User: What is the target, and where does the binder sit?

Model: It is a DUF3284 domain-containing protein from Eubacteriales. The site spans strands, helices and adjoining loops, mixing aromatic and aliphatic side chains with polar and charged ones.

User: Here is the target: MIKYENKKIINANPDKIFNVFLDNAKDTFKKINLTNPIGCKTTKNVKRDSKSENISTSYLEITDFKKDKVYEITFTTEGQTFISRYMLNKLDNNQTELTSVEKFINNNNPNKILDSITKFFYSSKVKKRFNHIVNNIESNI

And here is the starting design, a 92-residue minibinder: GKEEKKVLRELLKILRENKEPSAFDQVEQRLESAIMTAKEEGNKEAAQFFITLFVYISHMIEQASNPFTKTETDEELRQSIILYLEILLKAL

Predicted structure:
Amino acid sequence: MIKYENKKIINANPDKIFNVFLDNAKDTFKKINLTNPIGCKTTKNVKRDSKSENISTSYLEITDFKKDKVYEITFTTEGQTFISRYMLNKLDNNQTELTSVEKFINNNNPNKILDSITKFFYSSKVKKRFNHIVNNIESNI
Amino acid sequence: GKEEKKVLRELLKILRENKEPSAFDQVEQRLESAIMTAKEEGNKEAAQFFITLFVYISHMIEQASNPFTKTETDEELRQSIILYLEILLKAL
């Protein structure tokens, strides 16, 4: 398992921050049920060979959703999962700590070179993505 | 091994020669083909190598397609994947 964690204190209450997550959920999951969003999926197919007879399916799924507290999306492809979890912890009336956790659950990765290089490379991308999300939140509150 | 290096070189060729977003589809398809071939040949180490690579690249592409998570243009993503593959190829 590879895990990346980033945190930032944002000068807003959790409800305003969570509205940005809700807008993303509505855009990503066109058939979302806002009363019960957990389990909502969107899919992508990839051909496994040049003859188009074999395909694999990738999908995004809302796997946790707690208003003003938690938003979690899971990406599944080739039986492997990548989890992006956003958590809000209210500090006072105008401050919230945003925690972003991204996890890759890989039960059988025998190649240490691949693992080390991927971990280094991907940590930079996760940080840039987190900073982008924070900037988007701050622009909309 | 040899098969991992061969496929990495093929992926680099795709990305270097096709500057359109269709290059990402071609990369994913080539990796799926490599996974299938490795499994058919009983090469468990190569299969797991290609699965791991496919999962990370597919996730990068997915993240770049969503404005909430997009930090790169398609060209920047293409160059980023090229750099990643070049580093892997040198390390093997």

How are its mutants judged?

Model: Each is compared with the incumbent, the best design so far, from which it is made. All structures and outcomes here are computed predictions about the interface, not measurements.

User: Binder Y84, in helix 4, lies against target I117, T118 and F121 and hydrogen-bonds to T118. Gain, loss or no change from Y84F?

Model: No change is predicted, so the incumbent stays. Phenylalanine keeps those neighbours without the hydrogen bond, which suggests the hydroxyl adds little.

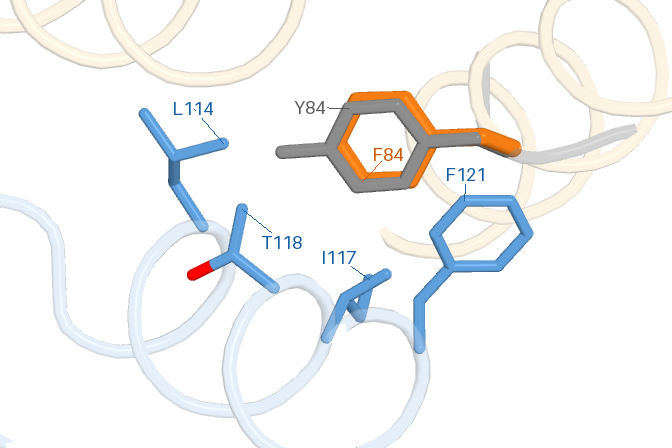
Y84F, with the old side chain gray, the new one orange, and target L114, I117, T118 and F121 blue. Here and below, any dashes link polar atoms that lie close in one sampled model; the description keeps to bonds found in a majority of the models.

User: Binder loop residue T69 touches target R129. If we swap in T69S, does the binder hold on any differently?

Model: Not in the prediction. Serine still reaches R129, so threonine's methyl group seems dispensable.

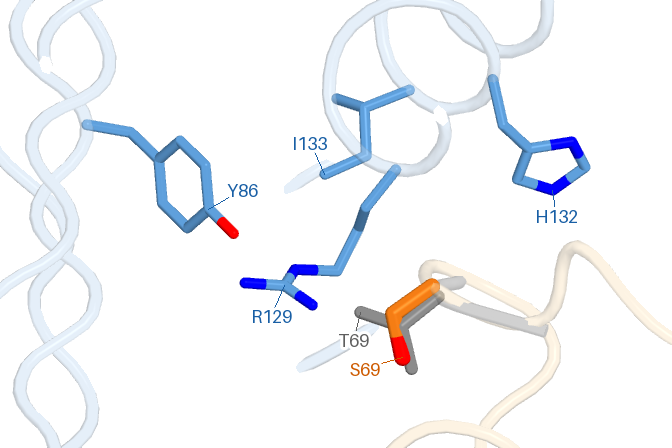
T69S beside target Y86, R129, H132 and I133.

User: Binder H59, in helix 3, meets target F75, F82 and Y122, hydrogen-bonding to the last. Should H59Y be avoided?

Model: No, it boosts predicted binding and becomes the incumbent. Tyrosine keeps the aromatic neighbours and hydrogen-bonds to target R129 instead. Its larger ring probably suits this aromatic patch while carrying a hydroxyl out to a polar partner.

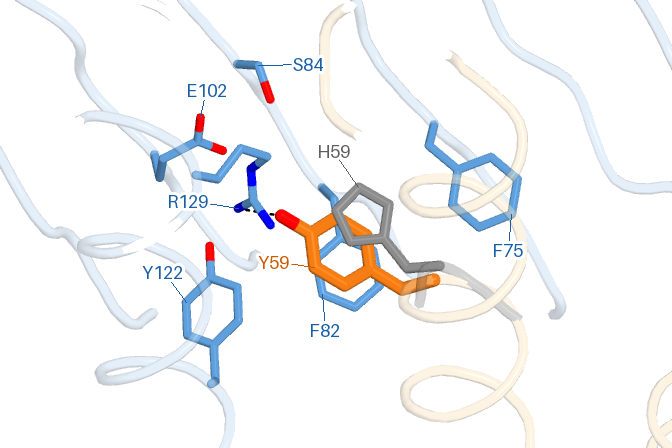
H59Y among target F75, F82, Y122 and R129.

User: Nearby, binder Y56 rests against target T118, F121 and Y122. After Y56L, how well does it bind?

Model: Far less well, by prediction, so tyrosine stays. Leucine touches target F82 and T118 but misses F121 and Y122, and binder E28 loses its salt bridge to target K44. A shorter, branched side chain apparently cannot replace a ring among these aromatics.

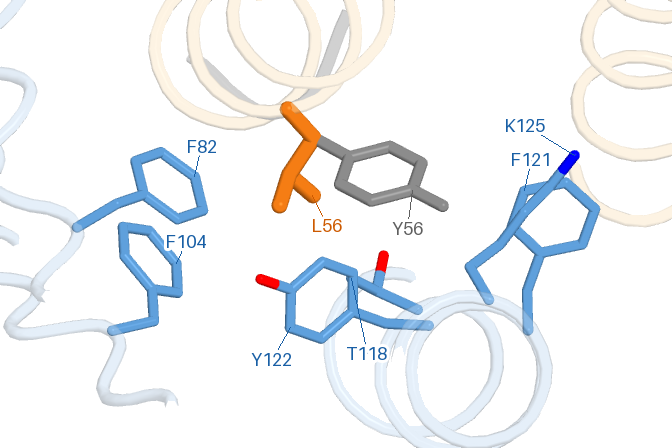
Y56L among target F82, T118, F121 and Y122.

User: Binder Q63, in helix 3, hydrogen-bonds to target R129, and binder loop residue E72 forms a salt bridge with target K125. Is Q63R+E72G worth pursuing?

Model: No, it is predicted to bind worse. Arginine hydrogen-bonds to target S84 but brings positive charge close to R129, while glycine gives up the salt bridge. Either could hurt on this basic surface, and the pair does not separate them.

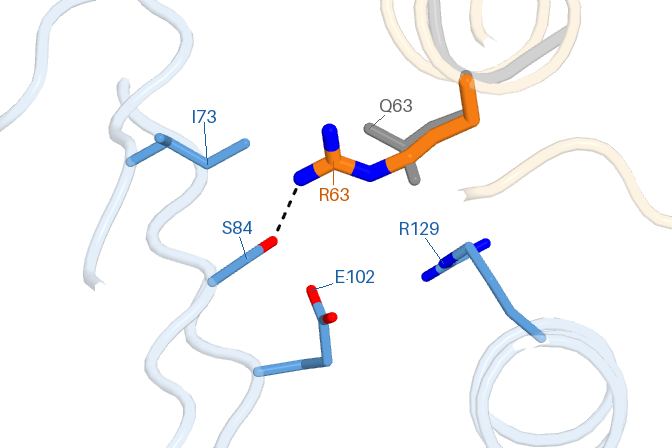
Q63R beside target S84, E102 and R129.

User: Binder I35, in helix 2, touches target E78, and binder Y84 still contacts target I117, T118 and F121. Is I35Y+Y84M worse than the incumbent?

Model: Yes, modelled binding is worse. The new tyrosine finds no steady partner, and methionine keeps only F121. Losing the ring's broad contact with the target helix is a plausible cost, though neither change is isolated.

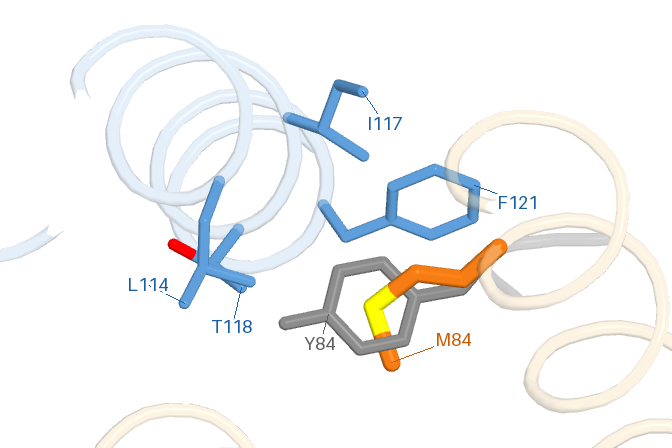
Y84M beside target L114, I117, T118 and F121.

User: Back to binder Q63 and its hydrogen bond with target R129. Gain, loss or no change from Q63K alone?

Model: A predicted loss. Lysine lies against R129 without the hydrogen bond, and its positive charge is probably unwelcome beside arginine.

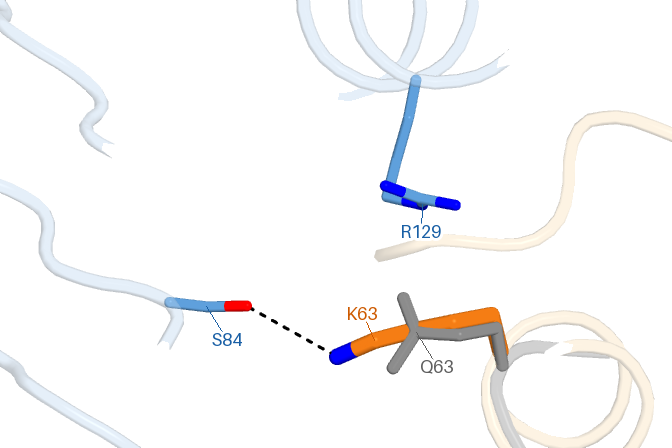
Q63K beside target S84 and R129.

User: Binder E32, in helix 2, touches target V46, pairs with R48, hydrogen-bonds to S56 and sits near E78. With E32Y, does the binder hold on any differently?

Model: Yes, it is predicted to hold on better, and this becomes the incumbent. Tyrosine spreads over target V46, K47, R48, N54, I55 and S56 and hydrogen-bonds to the I55 backbone. Target R48 finds new partners in binder T37 and E40. Broader packing and relief of the repulsion from target E78 may both contribute.

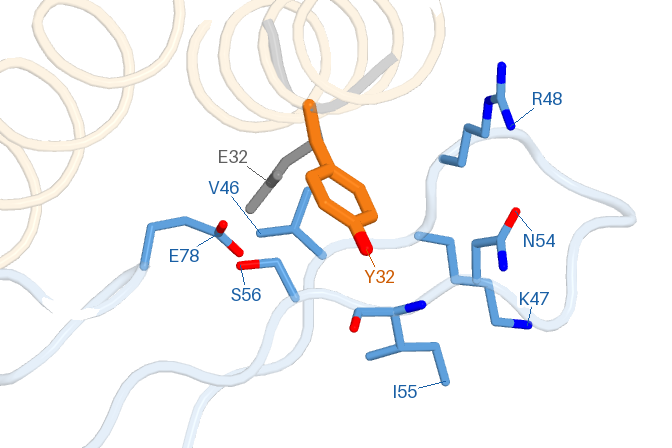
E32Y among target V46, R48, I55, S56 and E78.

User: In the same helix, binder E28 pairs with target K44 and touches V46, while binder S33 touches target R48. Should E28D+S33P be avoided?

Model: Yes, computed binding drops. Both residues keep their packing, but the shorter aspartate loses the salt bridge. Proline also tends to disrupt helices, so either change could be responsible.

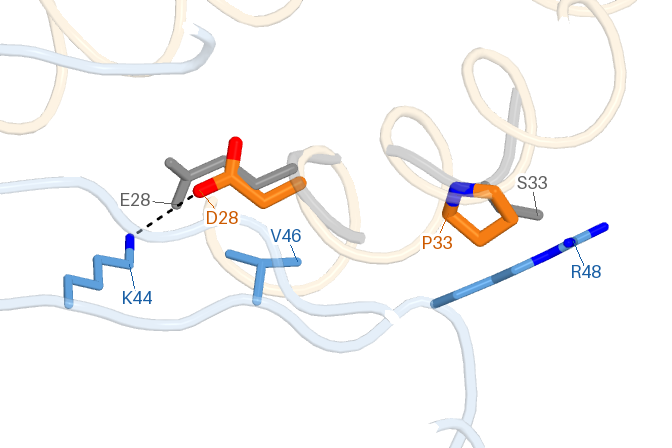
E28D+S33P beside target K44, V46 and R48.

User: Binder Q48, in helix 3, touches target N108 and hydrogen-bonds to it through its own backbone. After Q48D, how well does it bind?

Model: About as well as before, in the model. Aspartate shifts to target N109, suggesting that this polar loop accepts more than one arrangement. The incumbent stays.

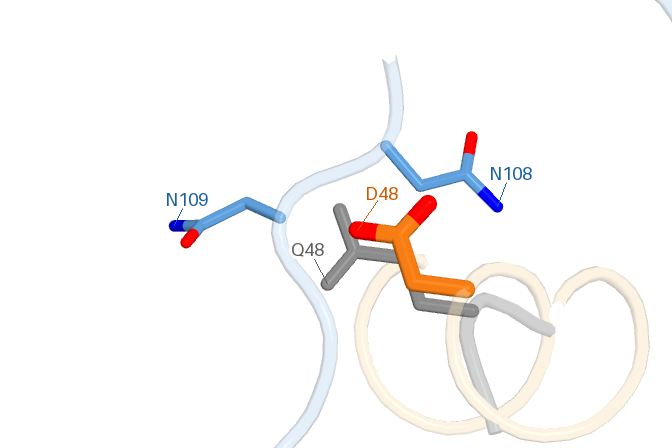
Q48D beside target N108 and N109.

User: Binder F54, also in helix 3, lies across target V46, S56 and E78. Is F54T worth pursuing?

Model: No, it is expected to bind worse. Threonine makes no lasting target contact, and binder Y32 loses its hydrogen bond to target I55. The side chain is probably too short to reach these target residues.

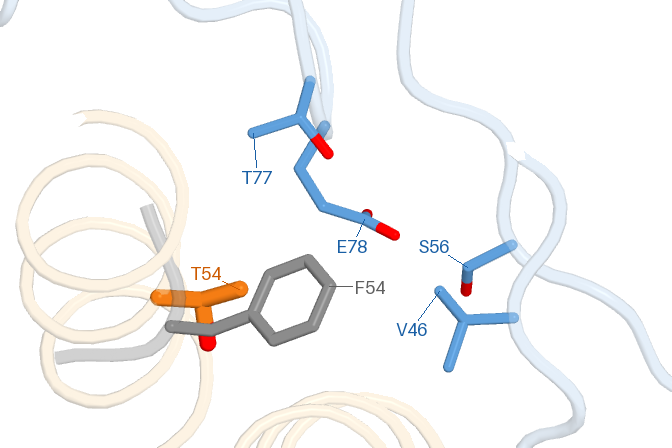
F54T beside target V46, S56, T77 and E78.

User: Binder Q48 contacts target N108, and the backbone of binder loop residue P67 hydrogen-bonds to target H132. Is Q48D+P67S worse than the incumbent?

Model: No, their predicted binding is comparable. Both backbone hydrogen bonds survive, and aspartate also touches target N109. Bonds made through the backbone plausibly leave some freedom in the side chain.

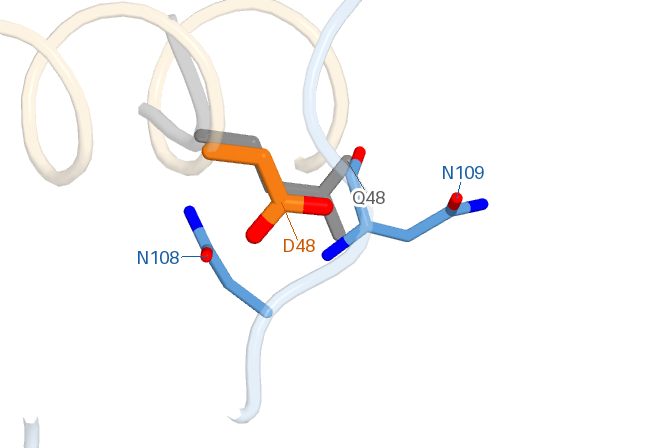
Q48D with target N108 and N109.

User: Return to binder F54, against target V46, S56 and E78. Gain, loss or no change from F54K?

Model: No change in predicted binding. Lysine lies along E78 and forms a salt bridge with it. Unlike threonine, it reaches the target, and the charge pairing may make up for the missing ring.

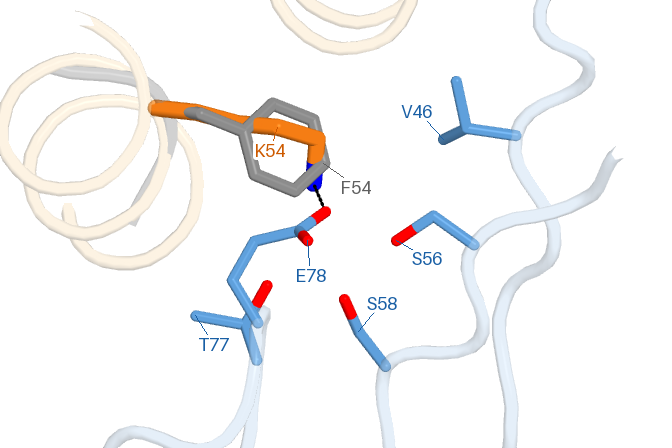
F54K beside target V46, S56, T77 and E78.

User: Binder loop residue N66 hydrogen-bonds to target N24 and T28. If we swap in N66Q, does the hold differ?

Model: Not really, according to the prediction. Glutamine rests against T28 with neither hydrogen bond. Those bonds may offer little net benefit, since water competes for such polar groups.

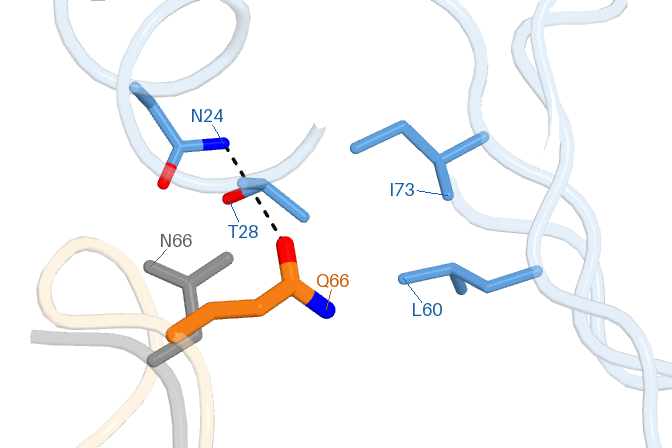
N66Q beside target N24, T28, L60 and I73.

User: Binder V55, in helix 3, sits against target T77, Q80, F82 and F104. Should V55G be avoided?

Model: Not necessarily; it is predicted to be neutral. Glycine only grazes target F75, T77, Q80 and F82. The contacts do not explain why shedding that packing costs so little.

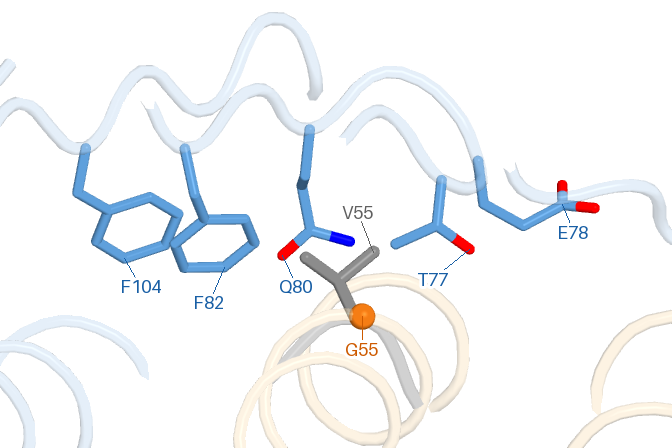
V55G among target T77, Q80, F82 and F104.

User: Binder Q63 still hydrogen-bonds to target R129. After Q63D, how well does it bind?

Model: It is expected to bind about as well as before. Aspartate forms salt bridges with target K125 and R129, while binder S80 loses its hydrogen bond to K125. This basic patch seems to accept an acid more readily than lysine, without preferring it to glutamine.

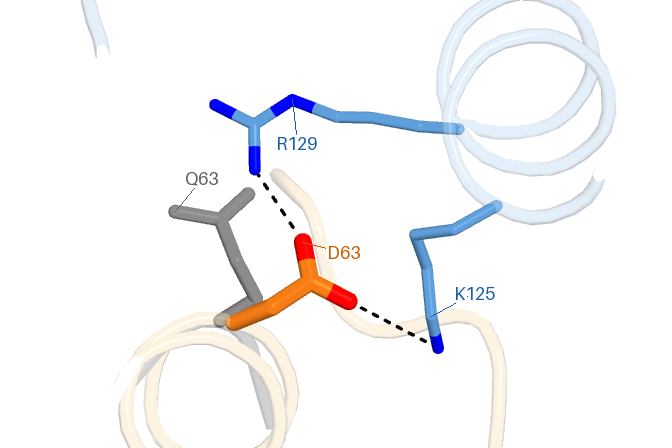
Q63D beside target K125 and R129.

User: Binder Q48 meets target N108, and binder V55 meets target T77, Q80, F82 and F104. Is Q48D+V55A worth pursuing?

Model: Yes, it is predicted to bind better, and both changes enter the incumbent. Aspartate keeps the N108 contacts, alanine touches Q80 and F82, and binder T52 gains a hydrogen bond to target N106. Q48D alone is neutral, which points to V55A or the combination. Alanine may let the helix settle more comfortably than valine does, while supplying a methyl group and helical stability that glycine lacks.

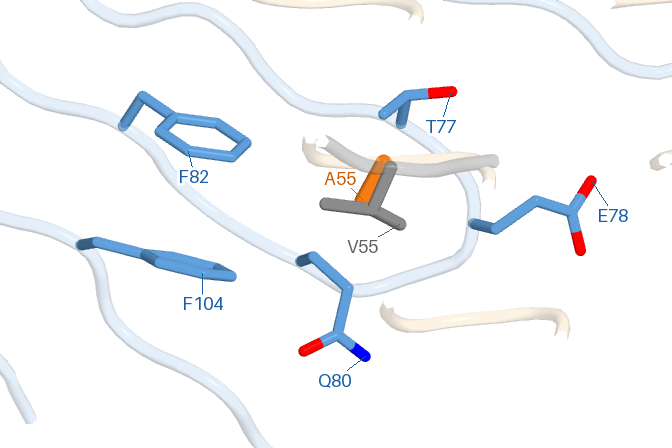
V55A among target T77, Q80, F82 and F104.

User: Binder E40, in helix 2, pairs with target R48, and binder A55 touches target Q80 and F82. Is E40T+A55N worse than the incumbent?

Model: Yes, predicted binding is worse. Threonine loses the salt bridge. Asparagine hydrogen-bonds to target T77 and the E78 backbone, but binder D48 parts from target N108. The lost charge pair or the bulkier polar residue could each outweigh the new bonds.

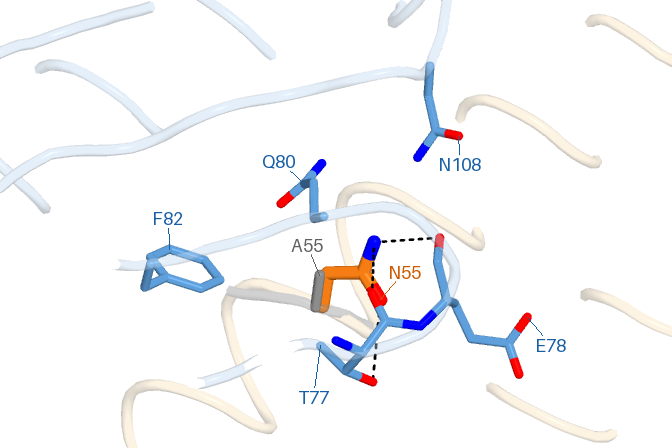
A55N among target T77, E78, Q80, F82 and N108.

User: Binder I61, in helix 3, only brushes target K44. Gain, loss or no change from I61W?

Model: No change is predicted. Tryptophan likewise hardly reaches K44, so the added bulk probably falls outside the interface.

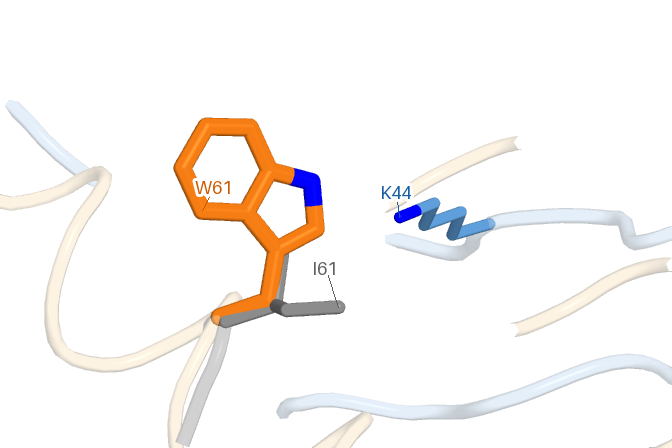
I61W near target K44.

User: Which design is best overall?

Model: The one carrying E32Y+Q48D+V55A+H59Y, which is predicted to bind far better than the start and has a confidently modelled interface.

Its sequence is: GKEEKKVLRELLKILRENKEPSAFDQVEQRLYSAIMTAKEEGNKEAADFFITLFAYISYMIEQASNPFTKTETDEELRQSIILYLEILLKAL

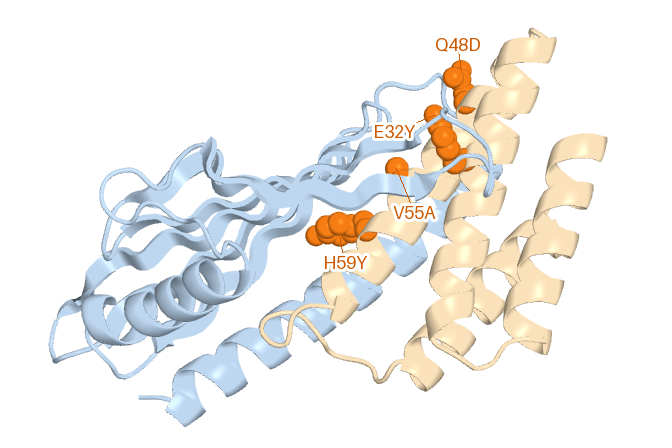
The whole final complex, with the target pale blue, the binder pale orange, and the side chains of E32Y+Q48D+V55A+H59Y as orange spheres.

User: What does this target want from a binder?

Model: The predictions favor tyrosines at the heart of the interface. Binder Y32 covers the target's strands and loop around V46, R48 and I55. Binder Y56 fits among target F82, F121 and Y122. Binder Y59 lies against target F75 and F82 while hydrogen-bonding to S84, E102 and R129.

Around these, they favor a small alanine at binder position 55, in company with D48, and a side chain at 54 long enough to reach target E78, either phenylalanine or lysine. Binder position 84 does equally well with tyrosine or phenylalanine, and 63 with glutamine or aspartate. The binder loop tolerates the changes tried at 66, 67 and 69.

They argue against leucine at binder position 56 above all, then threonine at 54 and positive charge at 63. Keeping binder E28, E40 and E72 opposite target K44, R48 and K125 also looks prudent, as does keeping proline out of helix 2, though that evidence comes only from paired changes.